Researcher: The target is a DUF1027 domain-containing protein from Bacillales: MVCIQNTCYEIVEDYREGFNEEAFKARYAEILSKYDYIVGDWGYEQLRLRGFFDDSQKNVPYDSKISTLREYIYEYCNFGCKYFVLKKIKN

The starting binder is a nanobody: EVQLVESGGGLVQPGGSLRLSCAASGFTISEAWMSWVRQAPGKGLEWIGEILTESFIIYNPSLKSLVTISRDNSKNTLYLQMNSLRAEDTATYYCTAFGLAGGGSGPRGDYWGQGTTVTVSS

This is the structural model for those sequences.
């Protein structure tokens, strides 16, 4: 579990040890709190964070649905890429 | 070599339940994006859902209440539990695996099993 700015997340995937708490907190922006998931990847020189919605969400862009994560990782995460997936804890 | 072999299909009555299995060989399923897809006679492919970990399972929202995806890593086997079956659930059910190049013990690319057929009699 990792918490930032009153939002807590469960690490649901940590591919090749991609999760680094200090790097995540340094790149985090409050606008990410609206998403159901945050995906971090090291496909290019520095950590990039991107938000995704649960597939049940209505009126959101198709490419923001978590079921498109495979396409995102394939496109932006080269051979040997590290990434992680955080799921927002709702209480 | 990568192989996926589905089993557990057959004839089931409406309202019944069925668990399908997908035995994987040639790779470690915990290193892959494992999914279930089905195709009803004369219809296109319908994605059911995908599992990476027991905590990260994504379902087709229209099927979420009817199915459960799970795996047993010690048996290298993926499962699909289906409940409250209806005639429209009659289909061939496919197990799929996807892995990135260099993804450890995972597969490289997309792989499909040959499918197992479920018939719901009504």

How does it sit?

Modeller: The structures and outcomes here are all computed, and no experiment supports them. Numbering is sequential along each chain and follows no antibody scheme.

The binder surrounds target Arg70: Glu50 and Asp110 form salt bridges with it, while Trp33 and Phe98 lie against it. In CDR2, Phe56 covers a hydrophobic patch of target Val12, Tyr37, Ile66, Leu69 and Val85. CDR3 reaches target Ile73, Tyr74 and Phe79, and the framework touches target Asp55, Ser56 and Ser67.

Researcher: Taking the best design so far as the parent each time, is W33Y/F56L expected to increase affinity?

Modeller: No, a large decrease is expected. In the parent, Trp33 rests on target Leu69 and Arg70, and Phe56 on the adjoining patch. Both side chains shrink, which may loosen the packing, but the variant has no reliable pose and the pair doesn't separate their effects.

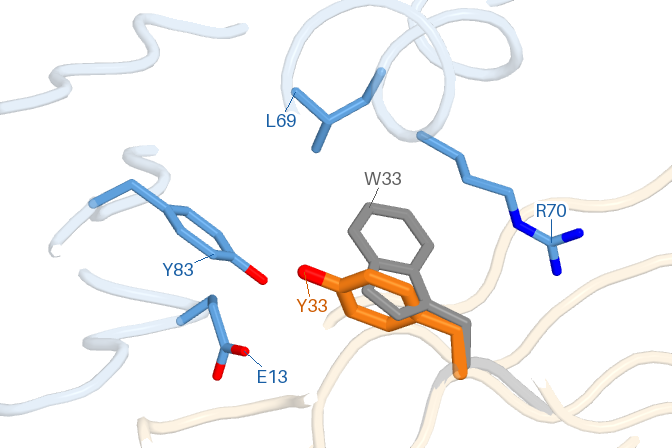
W33Y overlaid on the parent's pose near target Glu13, Leu69, Arg70 and Tyr83, with the old side chain gray, the new one orange and target residues blue. These views use one predicted model apiece and draw its polar contacts as dashes; some don't hold up in repeat predictions, and the text doesn't count them.

Researcher: How does A101G stack up against the parent?

Modeller: Roughly level in predicted binding. Binder Ala101 leans on target Phe79, whereas glycine only grazes target Tyr15. The binder's Glu50 salt bridge and Gly102 hydrogen bond go, but its Trp33 gains target Tyr83 and its Arg108 meets Phe79, perhaps compensating. The parent stays.

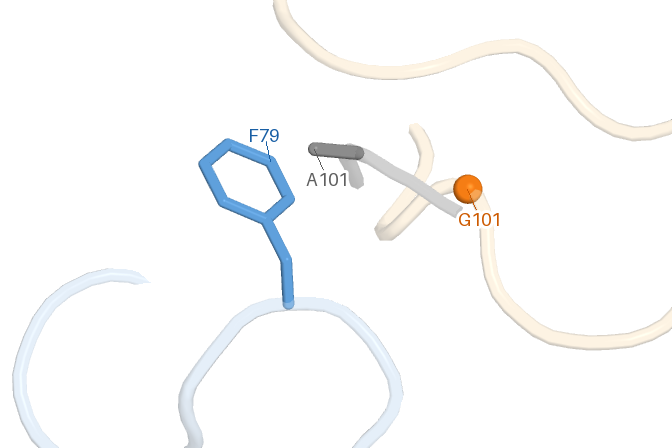
A101G beside target Phe79.

Researcher: Is binding gained or reduced with E50Q/F98E?

Modeller: Reduced, the prediction says, and no pose is dependable. The binder loses the Glu50 charge that pairs with target Arg70, and the Phe98 ring that lies on Arg70 and Tyr74. A carboxylate at binder position 98 apparently cannot make up for these changes.

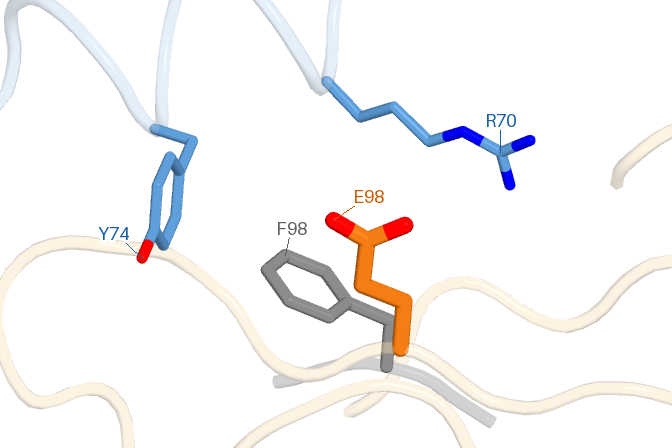
F98E beside target Arg70 and Tyr74.

Researcher: Can T53H out-bind the parent?

Modeller: No, it is predicted to fall short. Binder Thr53 hydrogen-bonds to the backbone of target Val12. A bulkier imidazole may not fit where that hydroxyl sits, though the variant's placement is too uncertain to tell.

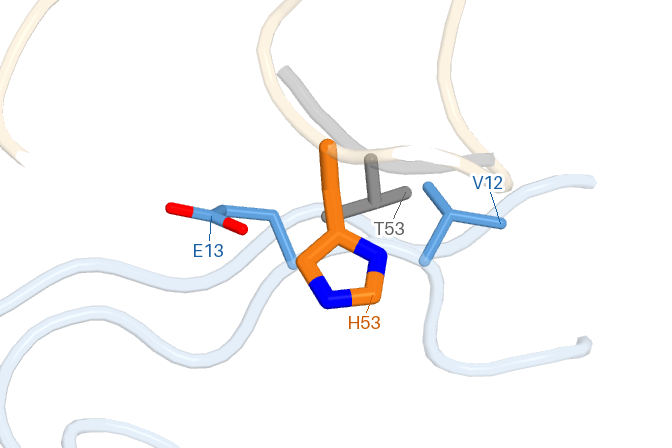
T53H near target Val12 and Glu13.

Researcher: Say W33D/F56I goes into the binder. Gain, loss or no real change?

Modeller: A large predicted loss, with no settled pose. Two binder rings that both touch target Leu69 give way to a small acid and a branched aliphatic chain. Either edit could leave hydrophobic surface poorly covered.

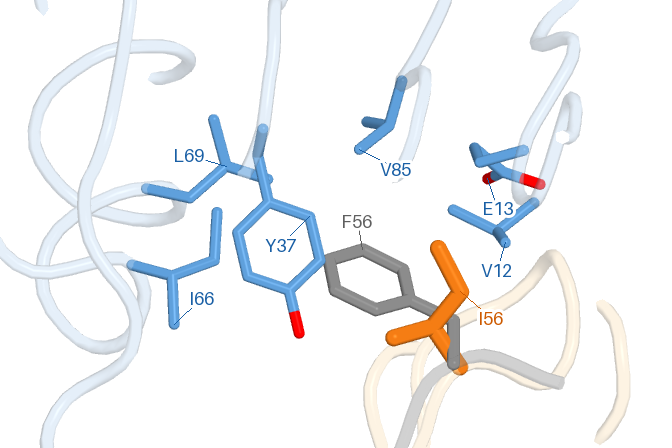
F56I overlaid on the parent's pose among target Val12, Tyr37, Ile66, Leu69 and Val85.

Researcher: Is W33D alone expected to increase affinity?

Modeller: No, a large decrease is expected, even with binder Phe56 intact. The new contacts are uncertain, but aspartate lacks the broad face that this CDR1 tryptophan lays on target Leu69 and Arg70. Negative charge near the arginine seems a poor substitute.

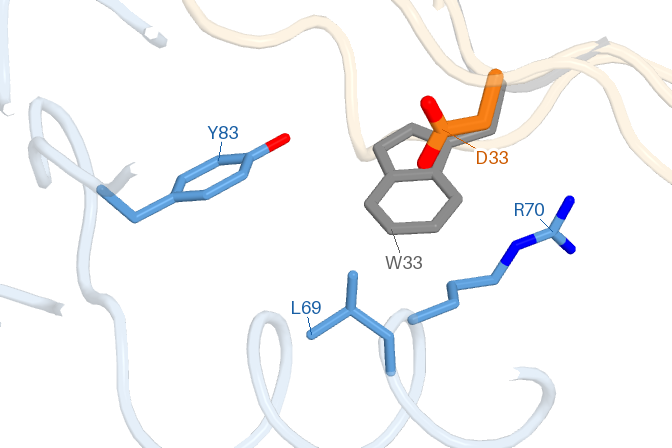
W33D overlaid on the parent's pose near target Leu69, Arg70 and Tyr83.

Researcher: How does I58L compare with the parent?

Modeller: About level in modelled binding, so it isn't kept. In CDR2, Ile58 touches target Ile66 and Ser67, while leucine retains only Ile66. A similarly sized hydrophobic side chain seems sufficient.

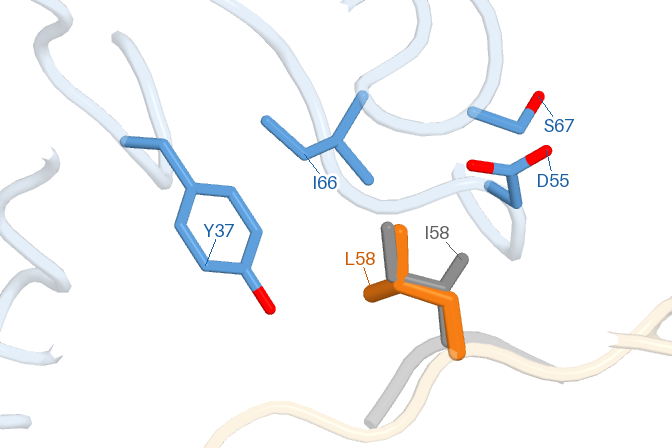
I58L among target Tyr37, Asp55, Ile66 and Ser67.

Researcher: Is binding gained or reduced with F98I/G102E?

Modeller: Reduced, by prediction. In CDR3, Phe98 lies against target Arg70 and Tyr74, and the Gly102 backbone hydrogen-bonds to target Arg16. Losing the ring or the glycine's flexibility could be responsible, but there is no trustworthy pose to consult.

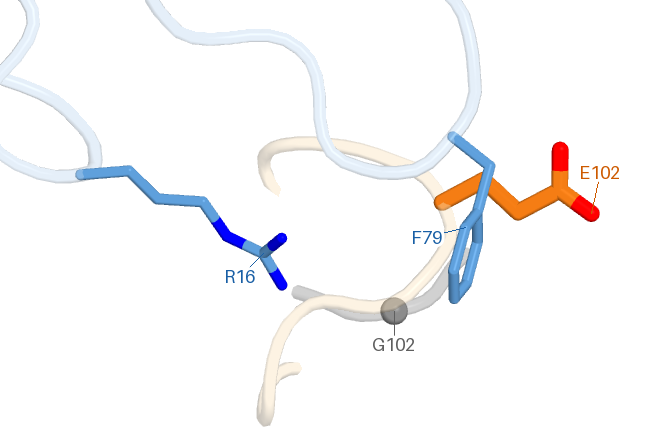
G102E overlaid on the parent's pose near target Arg16 and Phe79.

Researcher: Can W33Y by itself out-bind the parent?

Modeller: No, it is predicted to fall far short, and it cannot be placed reliably. Aromatic character alone seems insufficient against target Leu69 and Arg70. The size and shape of the indole probably matter.

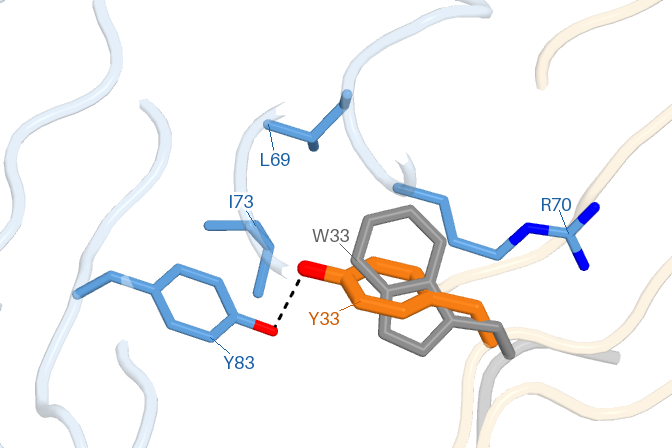
W33Y near target Leu69, Arg70, Ile73 and Tyr83.

Researcher: Suppose the binder carries E54S. Gain, loss or no real change?

Modeller: A predicted gain, and this becomes the parent. Glu54 in CDR2 has no stable contact, whereas serine hydrogen-bonds to target Glu13 and the Val12 backbone. A small hydroxyl plausibly suits this strand better than an acid that Glu13 would repel.

The pose also shifts. Binder Trp33 gains hydrogen bonds to target Glu13 and Tyr83, binder Thr53 loses its bond to Val12, and binder Phe56 leaves target Ile66 and Leu69.

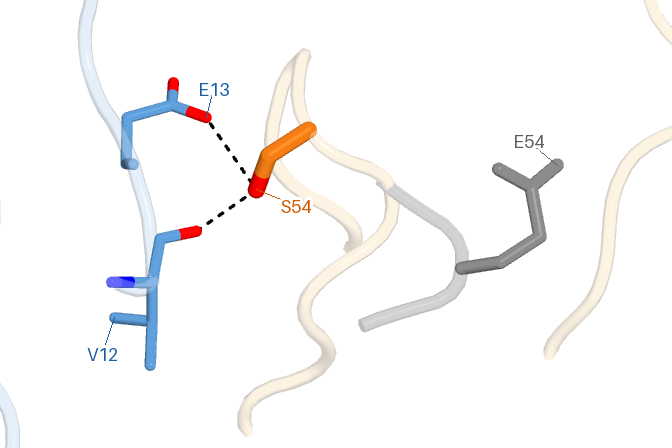
E54S beside target Val12 and Glu13, with the old binder overlaid on the new pose.

Researcher: Is L100K/R108Y expected to raise affinity?

Modeller: No, a large drop is expected. Binder Leu100 now sits against target Tyr15 and Tyr83, but lysine merely brushes target Phe79. Binder position 108 moves from Phe79 to target Arg70, the pose shifts, and binder Trp33 loses both new hydrogen bonds. Either edit could drive the rearrangement.

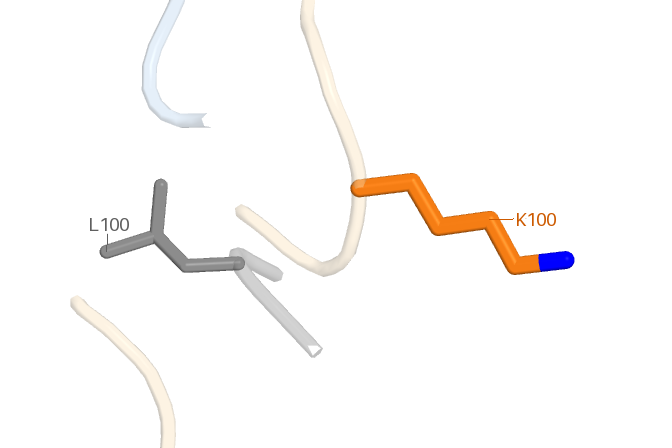
L100K with the old binder overlaid on the new pose and no target residue near enough to draw.

Researcher: How does L100R/A101G stack up?

Modeller: Ahead in predicted binding, so both edits carry forward. Binder Arg100 trades the leucine's contacts for packing against target Tyr74, Asn78 and Phe79, and hydrogen bonds to the backbone of target Tyr74, Cys77 and Gly80. Binder Gly101 leaves Phe79 and bonds through its backbone to target Tyr15.

Arginine's guanidinium suits backbone carbonyls, which may explain the gain. A101G was neutral alone, but on a different parent, so it could contribute here.

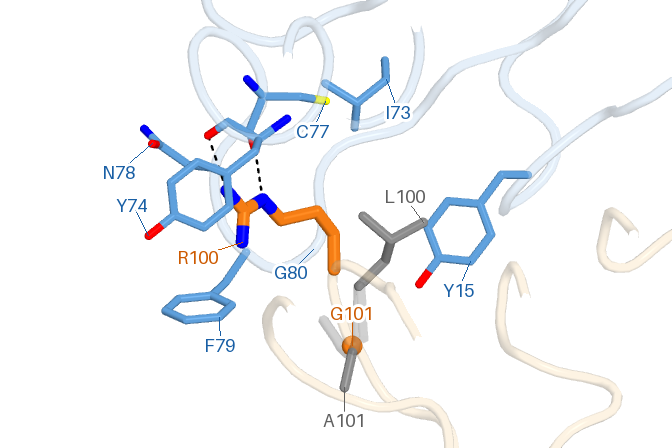
L100R/A101G among target Tyr15, Tyr74, Cys77, Asn78, Phe79 and Gly80.

Researcher: Is binding gained or reduced with W33Q/F56L?

Modeller: Greatly reduced in the prediction, with no credible pose. The parent's Trp33 touches target Glu13, Leu69, Arg70, Ile73 and Tyr83, and its Phe56 meets target Val12 and Lys87. Glutamine can hydrogen-bond but probably cannot fill the indole's space. The leucine's share remains unknown.

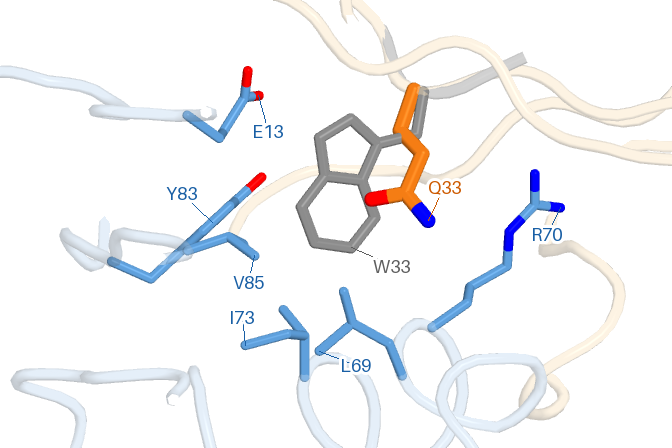
W33Q overlaid on the parent's pose among target Glu13, Leu69, Arg70, Ile73 and Tyr83.

Researcher: Can R108I out-bind the parent?

Modeller: No, it is expected to bind less well. Both arginine and isoleucine at this CDR3 position rest against target Phe79, so the contacts don't explain the decline.

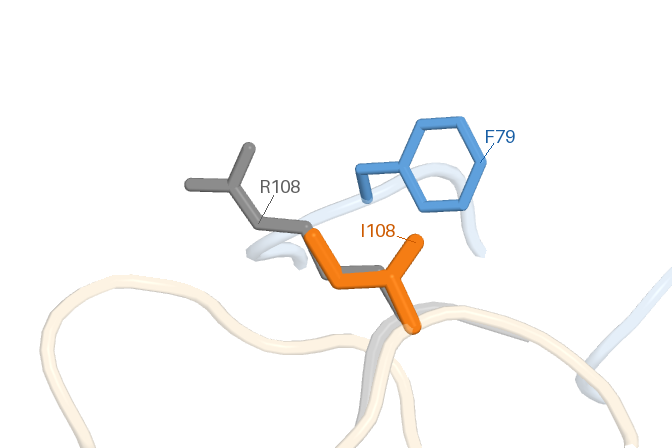
R108I beside target Phe79.

Researcher: Say F98W/G102Y goes in. Gain, loss or no real change?

Modeller: A large computed loss. Binder Phe98 fits against target Arg70, Ile73 and Tyr74, while binder Gly102 skims target Tyr15, Arg16 and Gly80. Both edits add bulk, so crowding is plausible, though no firm pose confirms it.

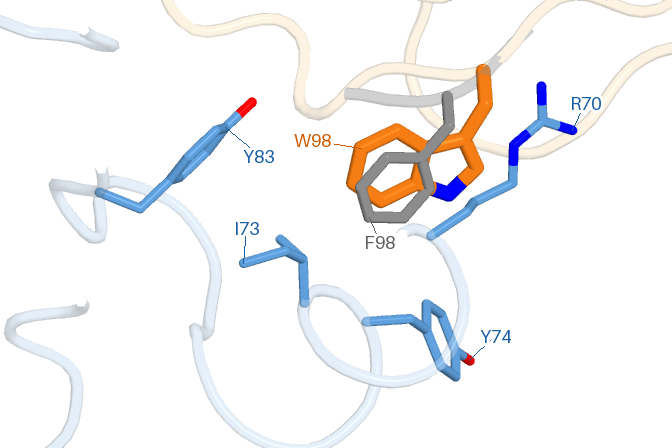
F98W among target Arg70, Ile73, Tyr74 and Tyr83.

Researcher: Is G99L/R100L expected to increase affinity?

Modeller: Yes, a large increase is expected, making this the parent. Binder position 100 gives up the arginine's backbone bonds and returns to target Tyr15 and Tyr83. Binder Trp33 regains its bond to Tyr83 and binder Phe56 picks up target Tyr37, although binder Gly101 loses its bond to Tyr15.

Neither glycine nor leucine at binder position 99 holds a lasting target contact. Leucine might help by restricting the loop's shape, but the pair doesn't isolate that effect.

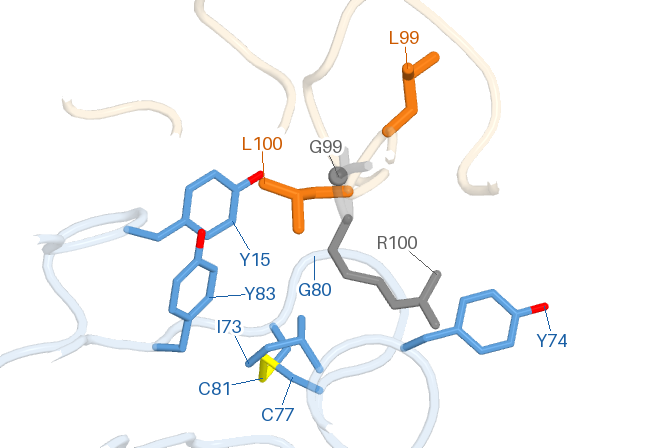
G99L/R100L near target Tyr15, Ile73, Tyr74, Cys77, Gly80 and Tyr83.

Researcher: How does R108F fare against the parent?

Modeller: Far behind in predicted binding, with no dependable pose. In this parent, Arg108 hydrogen-bonds to the backbone of target Ile73, Tyr74 and Cys77 and lies along Asn78 and Phe79, much as binder Arg100 did earlier. A phenyl ring cannot donate those bonds, which probably accounts for much of the loss.

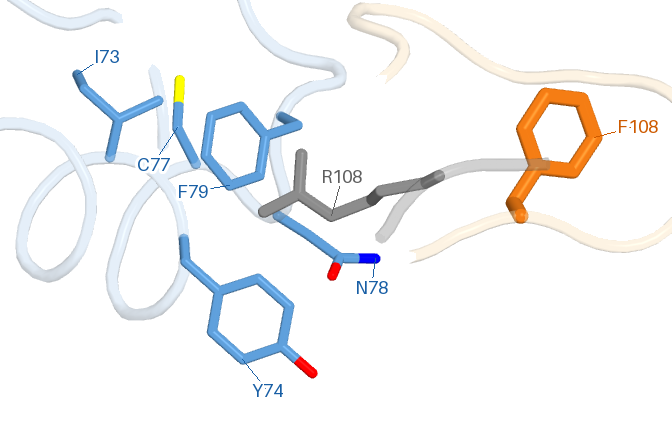
R108F near target Ile73, Tyr74, Cys77, Asn78 and Phe79.

Researcher: Which design is best overall?

Modeller: The one carrying E54S/G99L/A101G, with its original Leu100 restored. Its modelled interface is confident, and it is predicted to bind far better than the start.

Its sequence is: EVQLVESGGGLVQPGGSLRLSCAASGFTISEAWMSWVRQAPGKGLEWIGEILTSSFIIYNPSLKSLVTISRDNSKNTLYLQMNSLRAEDTATYYCTAFLLGGGGSGPRGDYWGQGTTVTVSS

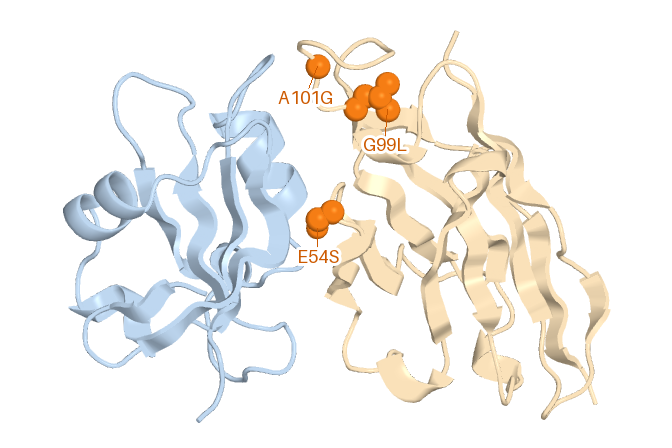
The whole final complex, with the target pale blue, the binder pale orange and side chains that differ from the start as orange spheres.

Researcher: What does this target want from a binder?

Modeller: The predictions favor aromatic packing and polar partners around target Arg70. Binder Trp33 and Phe98 cover that helix, Glu50 and Asp110 supply salt bridges, and Ser35 and Thr96 add hydrogen bonds. Tryptophan at 33 has the clearest support, since tyrosine and aspartate each do badly alone.

At the target's Val12 and Glu13, they favor a small hydrogen-bonding side chain at binder position 54, with Thr53 and Phe56 alongside. Binder position 58 accepts isoleucine or leucine. In CDR3, they favor Leu99 together with Leu100, the latter against target Tyr15 and Tyr83, and Arg108 donating hydrogen bonds to the target backbone.

They argue against replacing the binder's Trp33, or using histidine at 53, glutamate at 54 or a hydrophobic residue at 108. Changes to binder Glu50, Phe56, Phe98 and Gly102 also look risky, though that evidence comes only from paired edits.